Engineer: The surface this nanobody covers combines a helical face with neighboring loops and a short stretch of strand. It belongs to a single-stranded DNA-binding protein.

Target: MINKVILVGRITKDPELYFINGNIPLVRFILAVNRNFINNEGDKEADFIRCVVWNKIAENLFKYVVKGSLIGVEGRIKVNVIDKDKEEKKFITEVQCQSIQYLDFKKEK

Starting nanobody: EVQLVESGGGLVQTGDSLRLSCAASGSSLSRALLAWFRQAPGKQRELVARVTPSGSASYADFAKVRFTISRDTAKQTVYLQMSSLRPEDTAVYYCAVFRPKDDYWGQGTQVTVSS

Predicted complex (target, then binder):
């Protein structure tokens, strides 16, 4: 079944690289994606999208990206359900990034 | 090829300061991203600090106030200044050099903070 996400936005924090399960690289980040419209109060709104990236793509993102960097993201939606002995389910939605396009060349020398 | 030699680790007391050094040989660090990571027993290796080729530094939340990363390009050395050390900072600290086509890691230096 079709599951595709394409986003352009700015990373909200400097990326942090982790190594899990025997040295698998991982970066989790929040992408700020501006909406194309200004609301009735004259403010420009943004969506804050939880993203995750693995392996070589994670290492590359860590190498090239700082807070505020403009990147393109191609990936898929994954929804995790926190389902324990608890009475209340919690849903966590994130974009699993499959490719990253680096769009902010002004930050390079 | 780059070789990385860490130094400056050791046993210190809570509240002490410690400066880690990582000397690189073989190649210039001028276009590399330099970073410090740490790994405590039974935990994931985690970022402590990084500095970009342009000199922009960033830190993990636990390090923002107490730790400073810097580089000396002339000496081919990256530093981690640690202050107000706590027992939870006990770990092996690794220097890392990330370049577009190759990455290098040091062997690690032990930092132990006693209460």
């Amino acid at each position: 079944m079709i599951n595709k996400v394409i986003l352009v936005g700015r990373i909200t924090k400097d990326p942090e690289l982790y190594f899990i399960n025997g040295n698998i690289p991982l970066v989790r980040f929040i992408l700020a994606v501006n909406r194309n419209f200004i609301n009735n109060e004259g403010d420009k709104e943004a969506d804050f999208i939880r993203c995750v990236v693995w392996n070589k793509i994670a290492e590359n993102l860590f190498k090239y990206v700082v807070k505020g960097s403009l990147i393109g993201v191609e990936g898929r939606i994954k929804v995790n359900v926190i389902d324990k002995d608890k009475e209340e389910k919690k849903f966590i939605t994130e974009v699993q990034c499959q490719s990253i396009q680096y769009l902010d060349f002004k930050k390079e020398k | 090829e780059v070789q990385l030699v860490e130094s400056g680790g050791g046993l210190v007391q809570t509240g002490d300061s410690l400066r880690l050094s990582c000397a690189a040989s073989g190649s210039s660090l001028s276009r590399a991203l330099l970073a410090w990571f740490r790994q405590a027993p039974g935990k994931q290796r985690e970022l402590v600090a990084r500095v970009t080729p342009s000199g922009s530094a960033s830190y993990a939340d636990f390090a923002k106030v107490r730790f400073t990363i810097s580089r000396d390009t002339a000496k081919q050395t990256v530093y981690l200044q640690m202050s107000s050390l706590r027992p939870e900072d006990t770990a092996v600290y690794y220097c890392a050099v990330f370049r577009p086509k190759d990455d290098y890691w040091g062997q690690g230096t032990q930092v132990t903070v006693s209460s």

Analyst: All structures and binding effects here are computed, not measured, and may be mistaken. Numbering runs sequentially along each chain, without an antibody scheme. The starting nanobody has no reliable placement on the target.

Engineer: The first candidate changes the nanobody's CDR2 and CDR3 with R50S+F98I. What happens?

Analyst: The pair is predicted to be deleterious, so the start remains the running best. Two large side chains shrink, but neither design docks convincingly, so contacts cannot explain it.

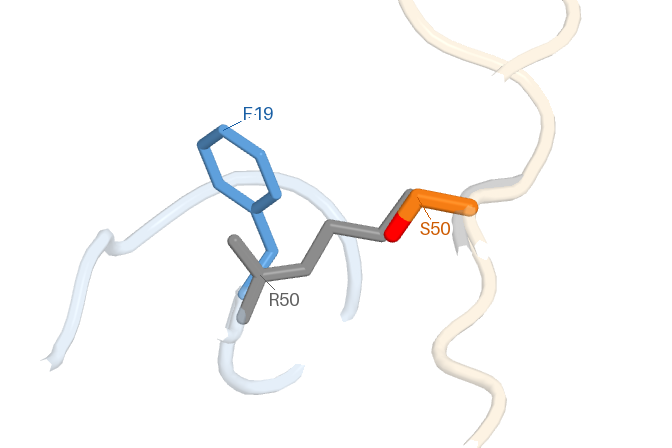
R50S near target F19, with the old binder laid onto the new pose; close-ups show old side chains gray, new ones orange and target residues blue. The close-ups each come from a single predicted structure, whose polar contacts are dashed; the text counts only contacts that most of the models share.

Engineer: And L33A+S54G+D103S, one change in each CDR?

Analyst: This is expected to be a stronger binder and becomes the running best. A defined pose emerges, with A33 against target K63, S103 grazing target E59, and G54 lacking a steady partner. Removing an acid near E59 may ease repulsion, but no change can be credited alone.

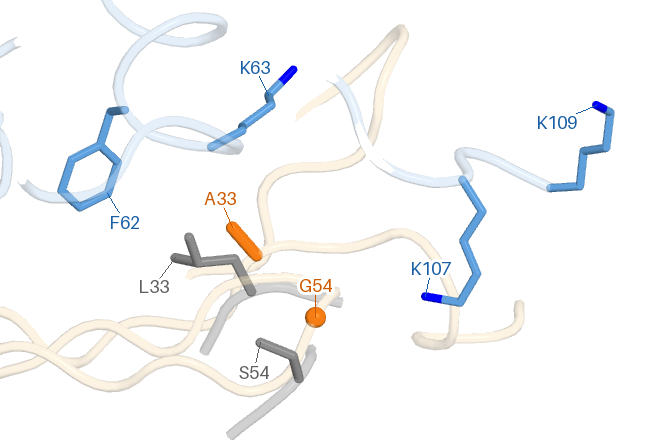
L33A and S54G with target F62, K63, K107 and K109.

Engineer: What about adding A32S+R99D, in CDR1 and CDR3?

Analyst: They are predicted to be beneficial and are carried forward. Position 32 has no lasting contact either way, while 99 trades a backbone hydrogen bond to target K63 for a light touch. Those contacts don't explain the gain, though removing positive charge near a lysine could help.

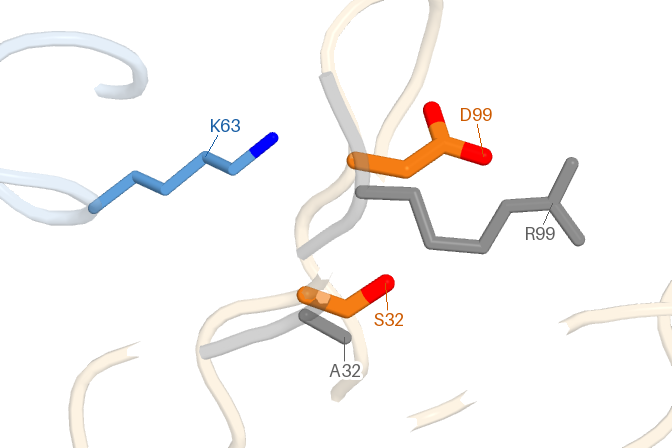
R99D and A32S with target K63.

Engineer: How does R50L+S56D+K101Y fare, in CDR2 and CDR3?

Analyst: A far weaker binder is expected, with no dependable pose. Beforehand, R50 forms a salt bridge with target D14, rests against P15 and F62, and hydrogen-bonds to the backbone of F62 and V65. Leucine cannot supply those polar bonds. Binder S56's brush with target V66 and K101's backbone bond to target K56 are also at stake.

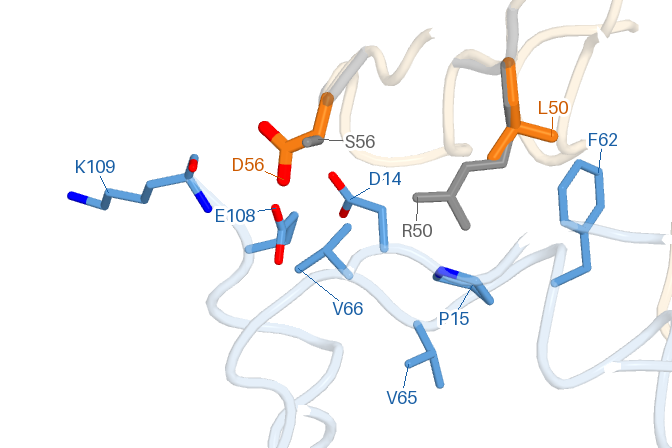
R50L and S56D on the earlier pose, with target D14, F62, V65 and V66.

Engineer: What does A33V do in CDR1?

Analyst: It is predicted to be beneficial and joins the running best. Like alanine, valine lies against target K63, and its extra methyl groups may cover the lysine's hydrocarbon stem better. Binder Q44 also gains contact with target I20.

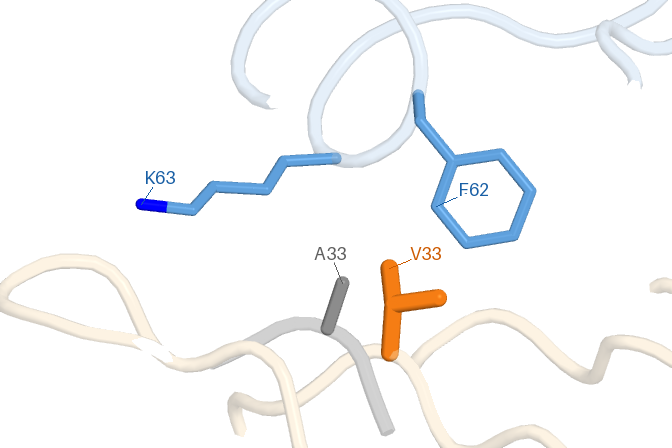
A33V beside target F62 and K63.

Engineer: And R50A alone?

Analyst: That is predicted to be strongly deleterious, and the placement becomes uncertain. A methyl group cannot replace arginine's bonds to target D14 and the backbone of F62 and V65, which suggests that this network anchors the nanobody.

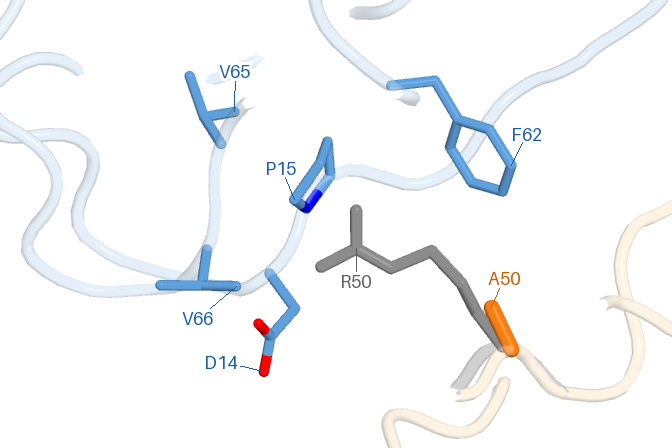
R50A on the earlier pose, with target D14, P15, F62 and V65.

Engineer: What about S56H in CDR2?

Analyst: A stronger binder is expected, making this the running best. Serine only skims target D14, whereas histidine hydrogen-bonds to it and nestles against both D14 and V66. The polar ring plausibly spans a gap that serine cannot.

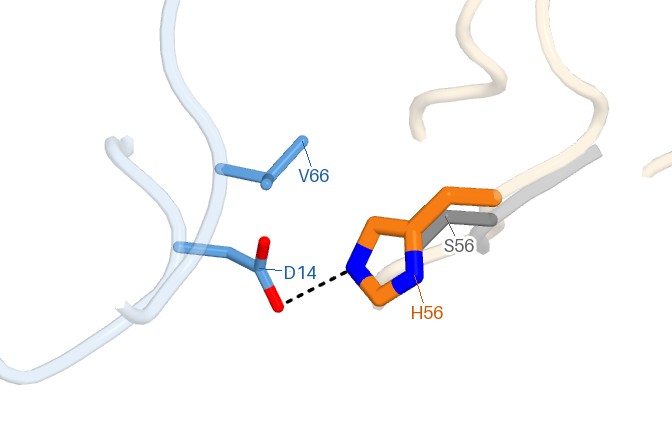
S56H with target D14 and V66.

Engineer: How about reversing a charge with R50E?

Analyst: The candidate is expected to be a much weaker binder and has no settled pose. Glutamate would put an acid beside target D14, probably replacing the salt bridge with repulsion, and it cannot donate arginine's hydrogen bonds to the target backbone.

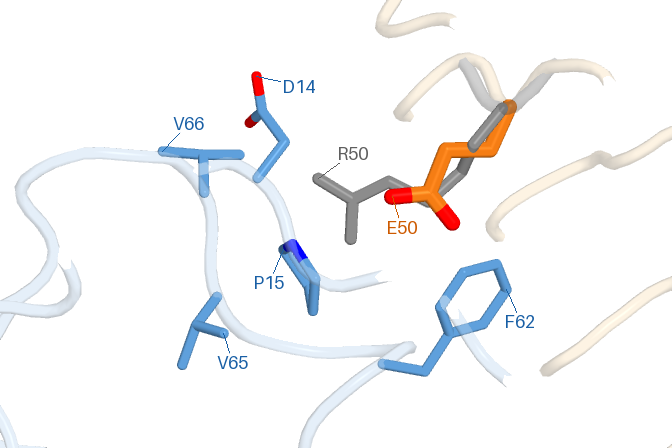
R50E on the earlier pose, with target D14, P15, F62 and V65.

Engineer: And V33Y+S58H+D102Y, across all three CDRs?

Analyst: Together they are predicted to be highly deleterious, leaving no credible pose. In the running best, V33 meets target K63, S58 meets target D14, and D102 grazes target K56. Three rings may crowd the interface, but their effects cannot be separated.

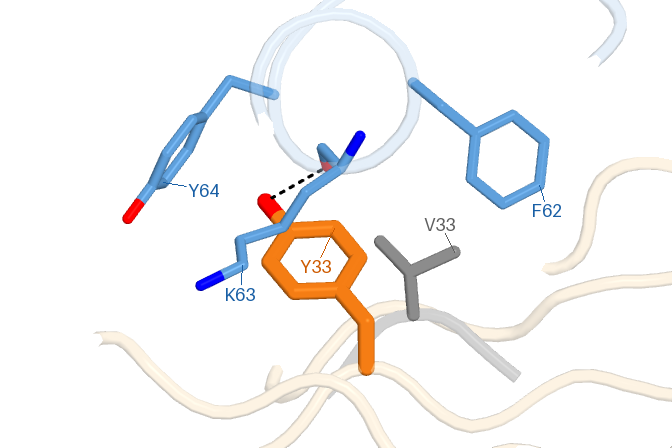
V33Y with target F62, K63 and Y64.

Engineer: What follows from P53N+S58K+K101E, in CDR2 and CDR3?

Analyst: A far weaker binder is expected, without a reliable placement. P53 and K101 only brush target E108 and K56, respectively, while S58 sits against target D14. Lysine might suit that acid in charge yet be too long, although losing proline's rigidity or reversing the charge at 101 could also matter.

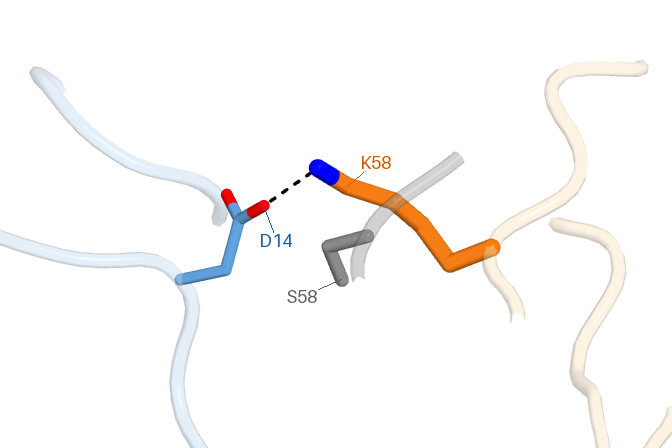
S58K beside target D14.

Engineer: What about enlarging a CDR3 ring with F98W?

Analyst: It is predicted to be neutral, so F98 stays. Tryptophan keeps the packing against target L17, F62 and K63 and adds a hydrogen bond to E59. However, binder F37 loses contact with target F62, perhaps cancelling the gain.

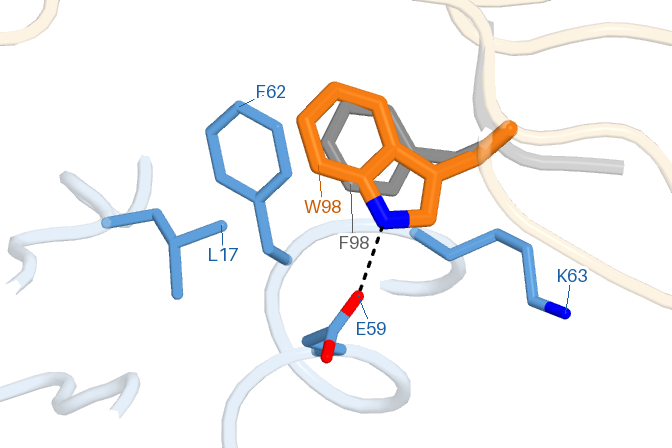
F98W with target L17, E59, F62 and K63.

Engineer: And R50K+Y59F+D99T, in CDR2 and CDR3?

Analyst: This is expected to be a weaker binder. Lysine retains the packing and backbone bond at target F62 but loses D14, P15 and V65, and binder A35 also parts from F62. Position 59 still grazes target E16, and 99 keeps the backbone bond to target K63 that D99 now makes. The contacts point to lysine's narrower bonding capacity, without isolating it.

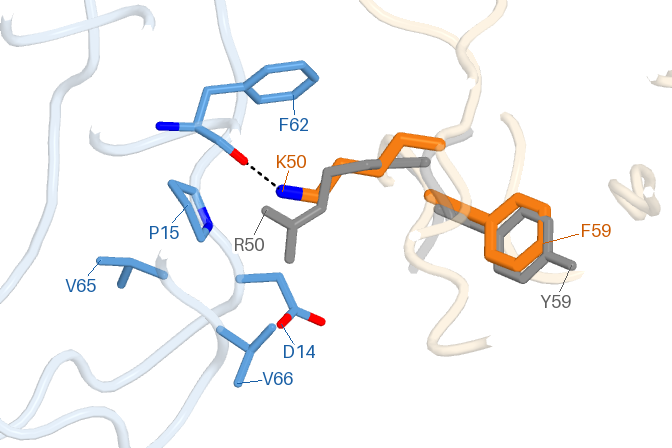
R50K and Y59F with target D14, P15, F62 and V65.

Engineer: How does S58P fare in CDR2?

Analyst: Proline is predicted to be strongly deleterious. It touches target D14 as serine does, but binder A35 loses target F62. Its constrained backbone may distort the binding face, though the contacts hardly explain so large an effect.

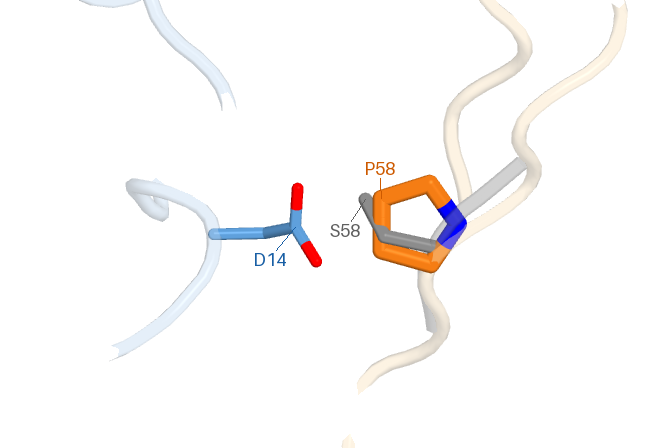
S58P beside target D14.

Engineer: What about Y59P+P100I, adding a proline to CDR2 and removing one from CDR3?

Analyst: The combination is predicted to be deleterious. Position 59 stops brushing target E16, while 100 keeps its backbone bond to target K63. Binder S58 and D61 gain hydrogen bonds to target D14 and E16, respectively, but D61 brings like charge close to E16, and binder A35 and F37 both lose target F62. Those costs may outweigh the new bonds.

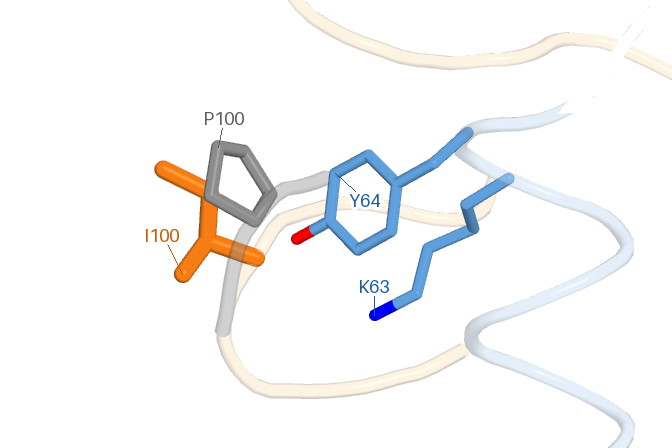
P100I with target K63 and Y64.

Engineer: And D102N in CDR3?

Analyst: The prediction is neutral, and D102 is retained. A glancing contact with target K56 gives way to one with K63, suggesting that this peripheral charge contributes little.

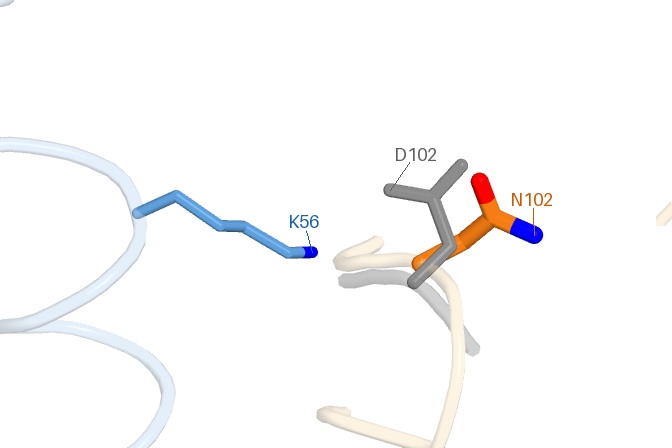
D102N near target K56.

Engineer: What does R50F+S58K+F98L do?

Analyst: It is expected to be a much weaker binder, with its docking unresolved. Phenylalanine cannot reproduce R50's polar bonds, lysine adds length beside target D14, and leucine offers less surface to target L17, F62 and K63. Judging from the single changes at 50, losing arginine could be enough.

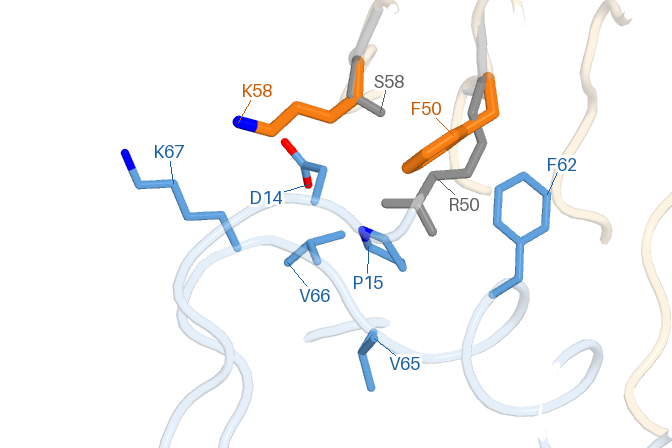
R50F and S58K on the earlier pose, with target D14, F62, V65 and K67.

Engineer: How about A35F, at the end of CDR1?

Analyst: That change is predicted to be severely deleterious, and no clear pose remains. Alanine fits directly against target F62, so there is probably no room for another ring.

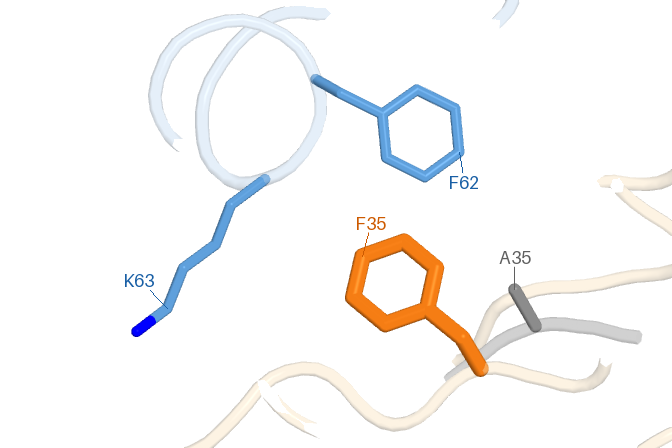
A35F with target F62 and K63.

Engineer: And A35L+S58D+D99N, across the three CDRs?

Analyst: A far weaker binder is expected, again with uncertain placement. Leucine may crowd target F62 where alanine fits, and aspartate may repel target D14 where serine rests. D99 bonds to target K63 through backbone, so its replacement seems less suspect, though none is isolated.

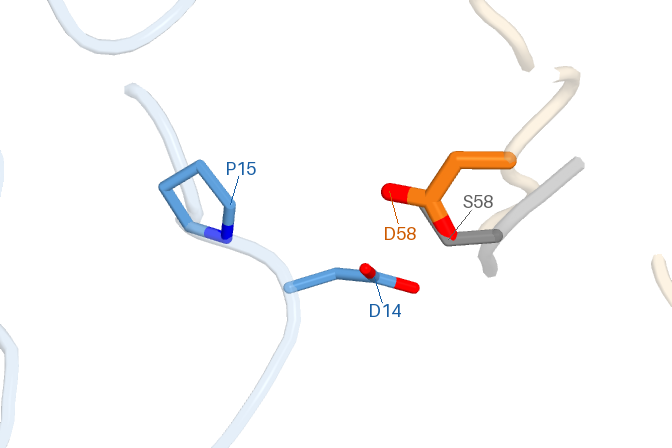
S58D with target D14 and P15.

Engineer: Which design is best overall?

Analyst: The one carrying A32S+L33V+S54G+S56H+R99D+D103S. It is expected to be a far stronger binder than the start, with moderate confidence in its modelled interface.

Final nanobody: EVQLVESGGGLVQTGDSLRLSCAASGSSLSRSVLAWFRQAPGKQRELVARVTPGGHASYADFAKVRFTISRDTAKQTVYLQMSSLRPEDTAVYYCAVFDPKDSYWGQGTQVTVSS

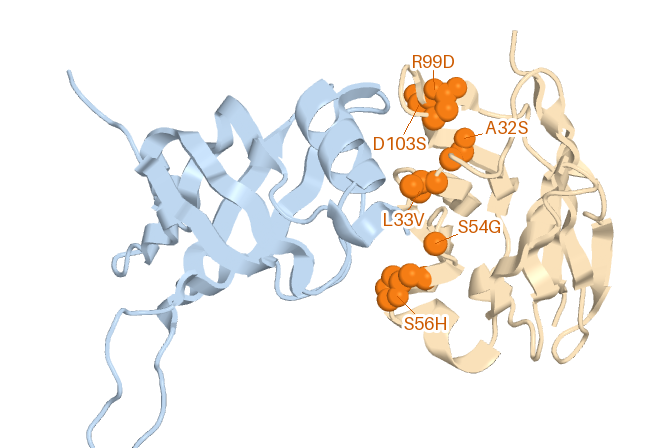
The final complex, with the target pale blue, the binder pale orange and side chains differing from the start as orange spheres.

Engineer: So what does this target want from a binder?

Analyst: The predictions favor arginine at binder position 50, linking target D14 to the backbone of F62 and V65. Beside it, they favor histidine at 56 to reach target D14 and V66, and a small serine at 58.

They also favor close hydrophobic cover of target F62 by binder A35, F37, L47 and an aromatic residue at 98, while framework F37, R45 and W105 cover target F19. Target K63 is best met by a compact valine at 33 and backbone hydrogen bonds from 99 and 100.

They argue against replacing binder R50, adding bulk at 35 or putting proline at 58. Large or charged residues at 58 and tyrosine at 33 also look unfavorable, though only combined changes support that. Extra hydrogen bonds bring no predicted gain in candidates that give up packing around target F62.